Nanobody mutations at an interface with phosphoribosylpyrophosphate synthetase

The starting design was a nanobody that sat across a helix and nearby strands of its target, a phosphoribosylpyrophosphate synthetase from Flavobacteriaceae. Every structure and outcome here reflects a computer prediction of the interface rather than a laboratory measurement.

Target sequence: MDHNYAKSERKNIEKYQDKGYKSNYNVKDDSLLDVATKKKYKPEEVTVVKEYRYEGMSNPSDMSILYIIETADNNKGTALIGYGPSGDINAAEFFKAIPKENYKS

Starting nanobody, numbered sequentially along the chain: QVQLVETGGGLVQPGGSLRLSCTASGFTSFLFSHNWVRQAPGKGLEWLSGIDPRTGTTYYADSVKGRFTISRDNAKNTLYLQMNSLQPDDTAVYFCAKGLLATDGFTSDPDRFNYWGQGTQVTVSS

Predicted starting complex, target first:
């Protein structure tokens, strides 16, 4: 298995941005935040279309997940979430709270 | 969590120089562009410069090209802005920011940036 999973992060972001998934999302508090519009979404309003899991490029012990997201208002975008020692536990709890039926893959 | 902290601001005379630093902690990725943005009193955000950390490509707004130099030290996780030939209209709060790189080119739109520092004040006055 090639350890170059981190190289594909950019390809997957670019692929979905070309398909119209152009919003950038953060997790703030208990909500998913569109950084441009400032709209907030609760877990039940979020659909995860795809997940890509990668090891960190700057620090191999840092894991990340690229989430391909659709929201109830038909917005589309991505969230790149860091996990591991430098990760954001609040973001992890948000994605854990998304209903299982909202995970398409 | 991502934290960005700017340092190096201060009072400088016209024609002077300052070097700003932005130290990042928390999650990092080569998918984030690294940027400097400023806000002058009573004005909106003005993107100044950015760097694509994968390629090392640097970008500059016309207003600062030739006077400002962006650089990055990967080992220290620190972004720099060397500012020369400072003038009074360079007076502003200076922010570092990170945003996801876009497929249709480097974005200079501050509305697209995911993470921001608190800012550091630069004042150019005699």

In the binder's CDR1, Phe27, Leu31 and Phe32 gathered around target Leu80, with Leu31 also reaching the helix. From CDR2, Asp52 and Arg54 lay beside target Arg10. CDR3 ran from the helix, where binder Thr103 met target Glu14 and Gln17, to a strand, where binder Arg112 and Asn114 hydrogen-bonded to target Asn24 and Asn26. Each mutant was made from the running best, initially this design, and compared with it.

1. Tyr115Gly, in CDR3, ranked far lower. The tyrosine had only grazed target Asn26, yet without it the binder could not be placed reliably. So light a contact did not explain the loss; the ring may have helped support the loop.

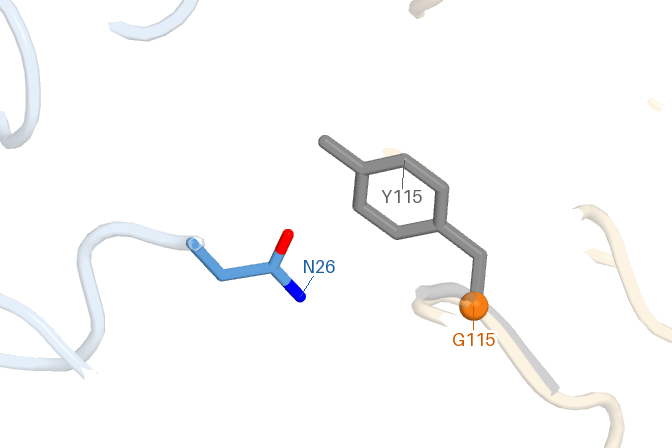
Tyr115Gly overlaid on the earlier pose near target Asn26, with the old side chain in gray, the new residue in orange and target residues in blue. Here and below, any dashes link polar atoms that lie close in one sampled model; only those that persist from model to model count as bonds in the text.

2. Asp111Trp, also in CDR3, had a strongly negative predicted effect. The aspartate had brushed target Val35 and Ala36, and the mutant had no dependable binding position. A bulky indole may have been hard to accommodate, although the contacts did not establish this.

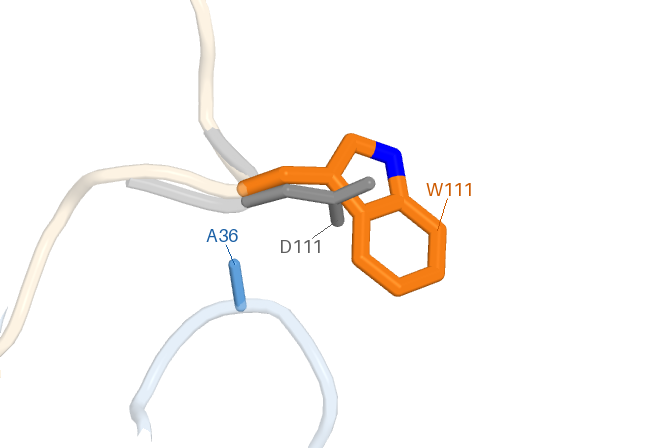
Asp111Trp overlaid on the earlier pose, beside target Ala36.

3. Arg112Asp was expected to be a much weaker binder. This CDR3 arginine had hydrogen-bonded to the backbone of target Lys22 and, through its own backbone, to target Asn24. With aspartate, which is shorter and cannot donate a side-chain hydrogen bond, the placement of the binder became uncertain.

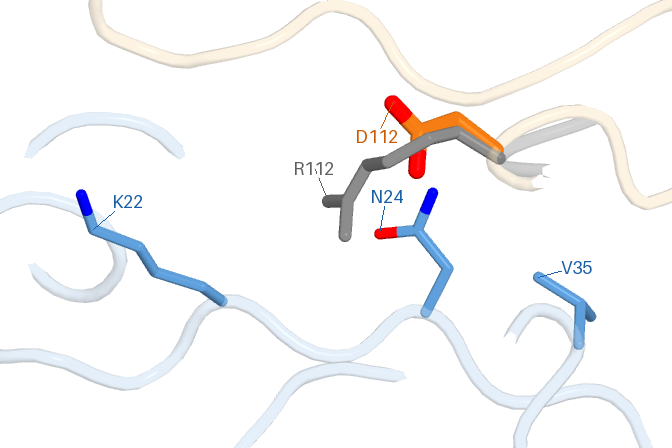
Arg112Asp overlaid on the earlier pose, with target Lys22, Asn24 and Val35.

4. Arg112Tyr made a far poorer predicted binder. Again no trustworthy pose emerged to replace the one bonded to target Lys22 and Asn24. Since tyrosine is neutral, charge reversal could not account for both results, which suggested a need for arginine's particular reach, charge or hydrogen bonding.

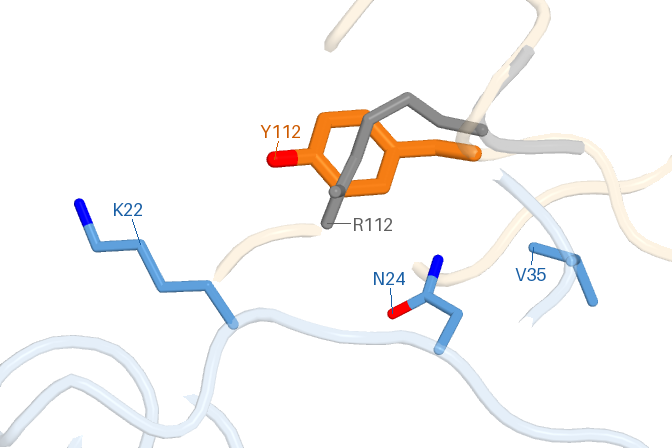
Arg112Tyr overlaid on the earlier pose, with target Lys22, Asn24 and Val35.

5. With Ser29Trp, in CDR1, the design ranked much lower. Serine had made only glancing contact with target Glu9 and Leu80, and the mutant could not be positioned with confidence. Tryptophan possibly crowded the neighboring hydrophobic residues of the loop.

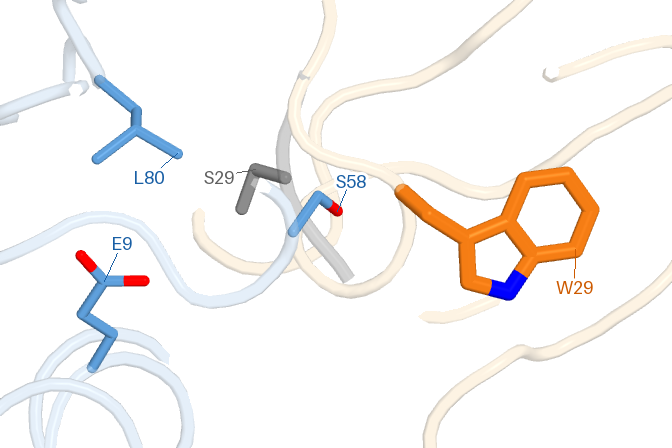
Ser29Trp overlaid on the earlier pose, with target Glu9, Ser58 and Leu80.

6. The predicted effect of Leu31Ile, in CDR1, was negative. Both isomers rested against target Glu9, Arg10, Ile13 and Leu80, but in the mutant binder Phe27 lost contact with target Ile81. Branching closer to the backbone may have disturbed the fit of the surrounding loop.

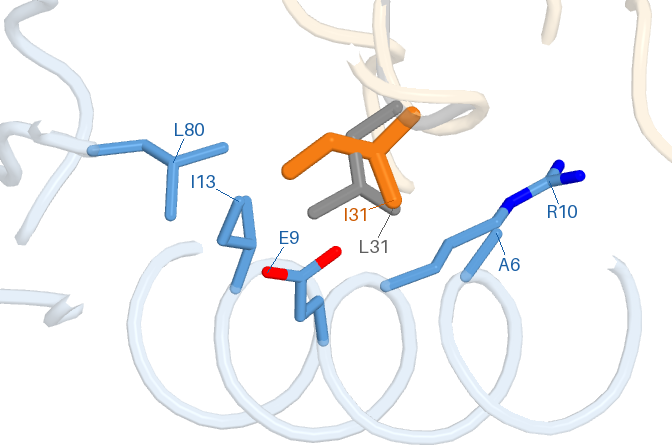
Leu31Ile among target Ala6, Glu9, Arg10, Ile13 and Leu80.

7. Arg54Gly, in CDR2, ranked higher and became the running best. The arginine had pressed against target Arg10, bringing like charges together, whereas glycine only skimmed target Ala6. Relief from that repulsion probably outweighed the lost packing.

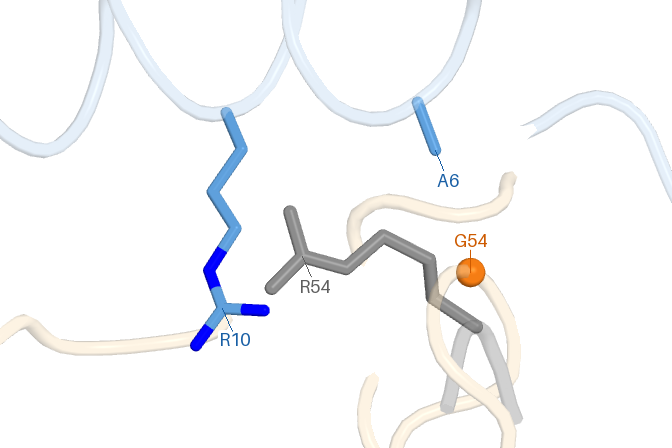
Arg54Gly beside target Ala6 and Arg10.

8. Thr103Gly, in CDR3, was a better predicted binder and was carried forward with Gly54. Threonine's packing against target Glu14 disappeared, while the hydrogen bond from the binder backbone to target Gln17 remained. No added contact explained the gain, though glycine may have let the loop make that bond with less strain.

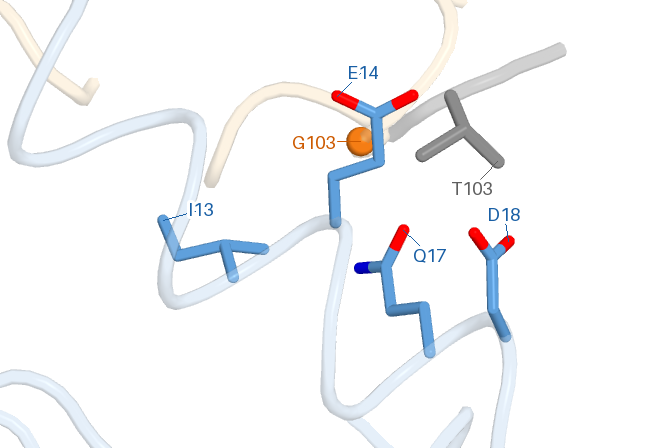
Thr103Gly with target Ile13, Glu14, Gln17 and Asp18.

9. Pro53Glu, in CDR2, had a large negative predicted effect. Neither residue made lasting contact with the target, but CDR1 changed its hold. Binder Phe27 came away from target Ser64, Leu80 and Ile81, while binder Thr28 and Leu31 picked up target Gly82 and Ala6, respectively. The rigid proline may have helped position the neighboring loop.

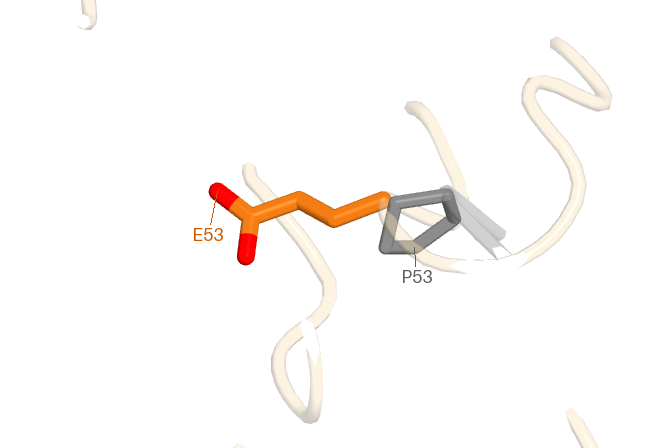
Pro53Glu, with no target residue near enough to be drawn.

10. Asp104Lys, in CDR3, was expected to be a stronger binder, and the mutation joined both glycines in the running best. Aspartate had lacked a consistent partner, whereas lysine lay along target Glu14 and formed a salt bridge with target Asp18. A long, positive side chain plausibly suited this acidic stretch of helix. Elsewhere, binder Leu31 gained contact with target Tyr54, and binder Leu100 left target Asn24.

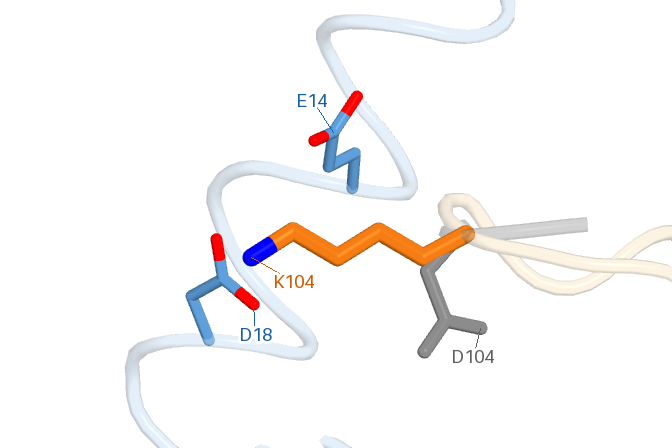
Asp104Lys beside target Glu14 and Asp18.

11. Asn114His, in CDR3, ranked far below the running best. The asparagine side chain had by now been hydrogen-bonding to both target Asn24 and Asn26. Histidine touched both and kept the backbone bond to Asn26, but lost the side-chain bonds. Packing was apparently a poor substitute for a well-placed amide.

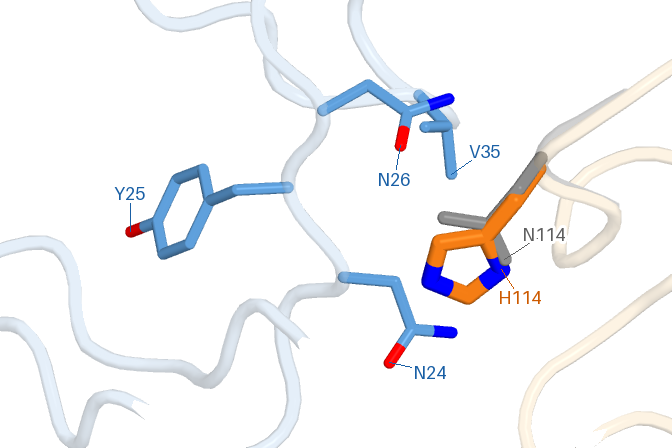
Asn114His with target Asn24, Tyr25, Asn26 and Val35.

12. Asp52Pro, in CDR2, gave a poorer predicted binder. The salt bridge to target Arg10 vanished, and proline found no stable contact in its place. Among other shifts, binder Leu31 also lost target Arg10, and binder Leu100 exchanged packing on target Ile13 for a backbone hydrogen bond to target Gln17. The missing charge pair was a likely cause, although proline could also have reshaped the loop.

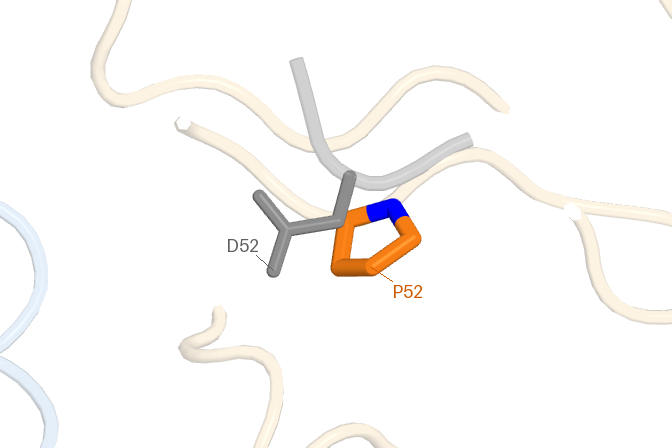
Asp52Pro with the old binder overlaid on the new pose and no target residue close enough to draw.

13. For Asn114Ser, the predicted effect was negative. Serine retained only the backbone hydrogen bond to target Asn26, and a new bond from binder Arg112 to target Asn24 did not make up the difference. The penalty was milder than with histidine, but both results pointed to the value of asparagine's side-chain hydrogen bonds.

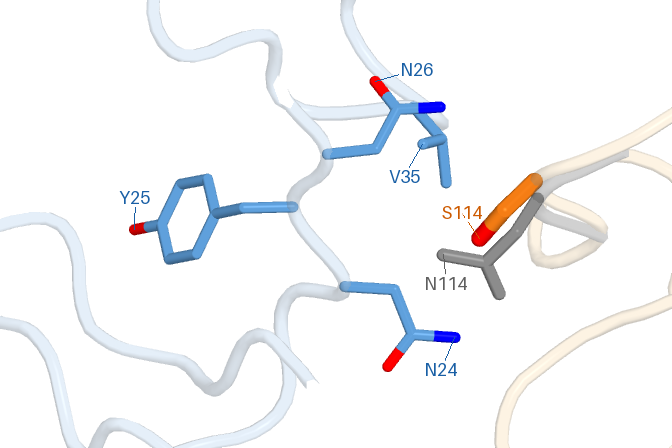
Asn114Ser with target Asn24, Tyr25, Asn26 and Val35.

14. Tyr115Arg was expected to bind much more weakly. In the running best, the tyrosine leaned on target Asn26; with arginine, no reliable arrangement of the complex was found. Neither glycine nor a long, charged side chain had replaced it successfully, suggesting that the aromatic ring mattered.

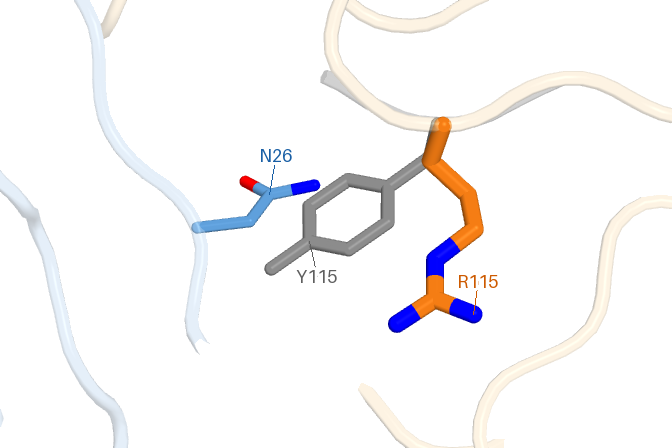
Tyr115Arg overlaid on the earlier pose, beside target Asn26.

15. Gly103Arg ranked lower. Arginine kept the backbone bond to target Gln17, packed against target Glu14 and formed salt bridges with Glu14 and Asp18. However, binder Lys104 lost its own bridge to Asp18, and binder Leu31 lost target Tyr54. The adjacent positive residues may have competed, and since glycine also outranked threonine, backbone freedom may have mattered more here than side-chain contact.

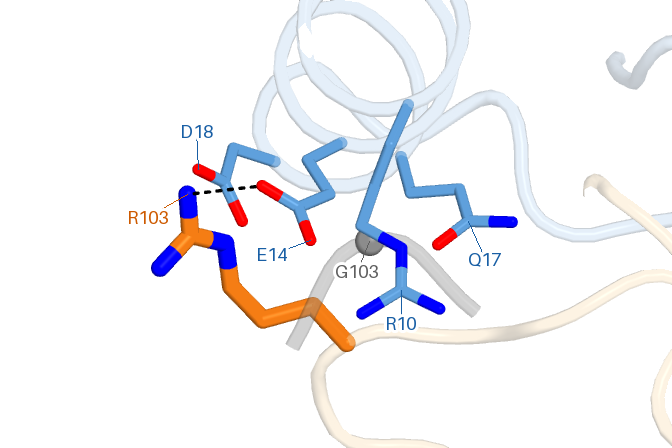
Gly103Arg with target Arg10, Glu14, Gln17 and Asp18.

16. Phe32Val, in CDR1, was a much poorer predicted binder. The ring had rested on target Leu80, which valine scarcely reached. Binder Phe27 also lost target Ile81, and binder Tyr115 lost target Asn26, so the large side chain may have helped seat the wider interface.

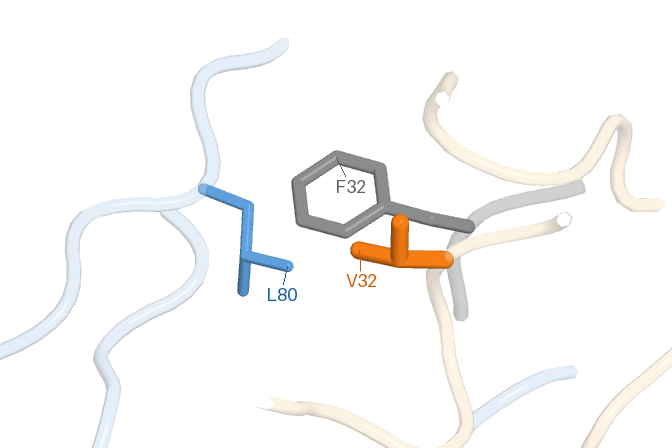
Phe32Val beside target Leu80.

17. Leu31Val had a strongly negative predicted effect. Valine still met Glu9, Arg10 and Ile13 on the target helix but no longer reached Tyr54 or Leu80 on its strands. Binder Phe32 and Leu100 lost target Leu80 too, and binder Phe27 lost target Ile81. Valine branches near the backbone as isoleucine does, and its smaller size probably added to the penalty.

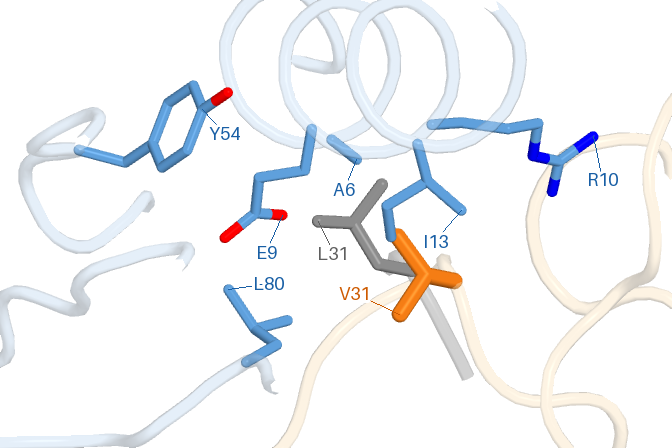
Leu31Val among target Ala6, Glu9, Arg10, Ile13, Tyr54 and Leu80.

The best design overall carried Arg54Gly, Thr103Gly and Asp104Lys. It ranked far higher than the start, and its interface was predicted with confidence.

Final sequence: QVQLVETGGGLVQPGGSLRLSCTASGFTSFLFSHNWVRQAPGKGLEWLSGIDPGTGTTYYADSVKGRFTISRDNAKNTLYLQMNSLQPDDTAVYFCAKGLLAGKGFTSDPDRFNYWGQGTQVTVSS

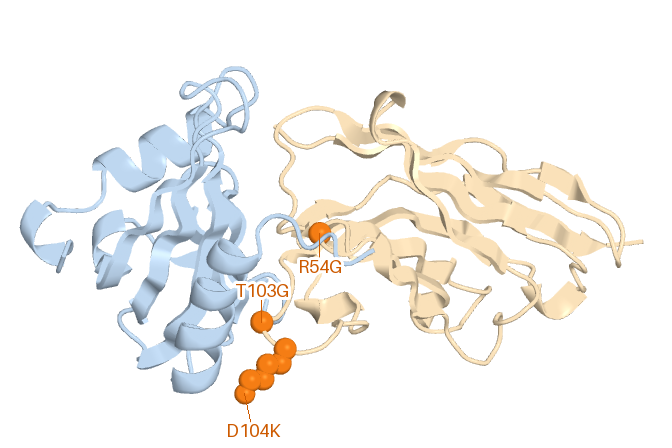
The final complex, with the target in pale blue, the binder in pale orange and the side chains that differ from the start as orange spheres.

Against this target, the predictions favored a hydrophobic cluster around target Leu80, supplied by binder Phe27, Leu31, Phe32 and Leu100. Leucine was preferred at position 31, where it spanned helix and strands, and a large aromatic ring at 32. Along the target's Lys22 to Asn26 segment, they favored binder Arg112 and Asn114 for hydrogen bonding, with the ring of Tyr115 alongside.

At the helix, the predictions favored complementary charges: binder Asp52 opposite target Arg10, and binder Lys104 opposite target Glu14 and Asp18. Glycine was the best residue tried at binder positions 54 and 103, whose backbones hydrogen-bonded to the target in the final model, the former with Asn4 and Tyr5 and the latter with Gln17.

The binder changes to avoid, on this computed evidence, were a positive charge beside target Arg10, an arginine at 103 next to Lys104, beta-branched residues at 31 or 32, and tryptophan at 29 or 111. The predictions also favored keeping binder Pro53, even though it made no steady contact with the target.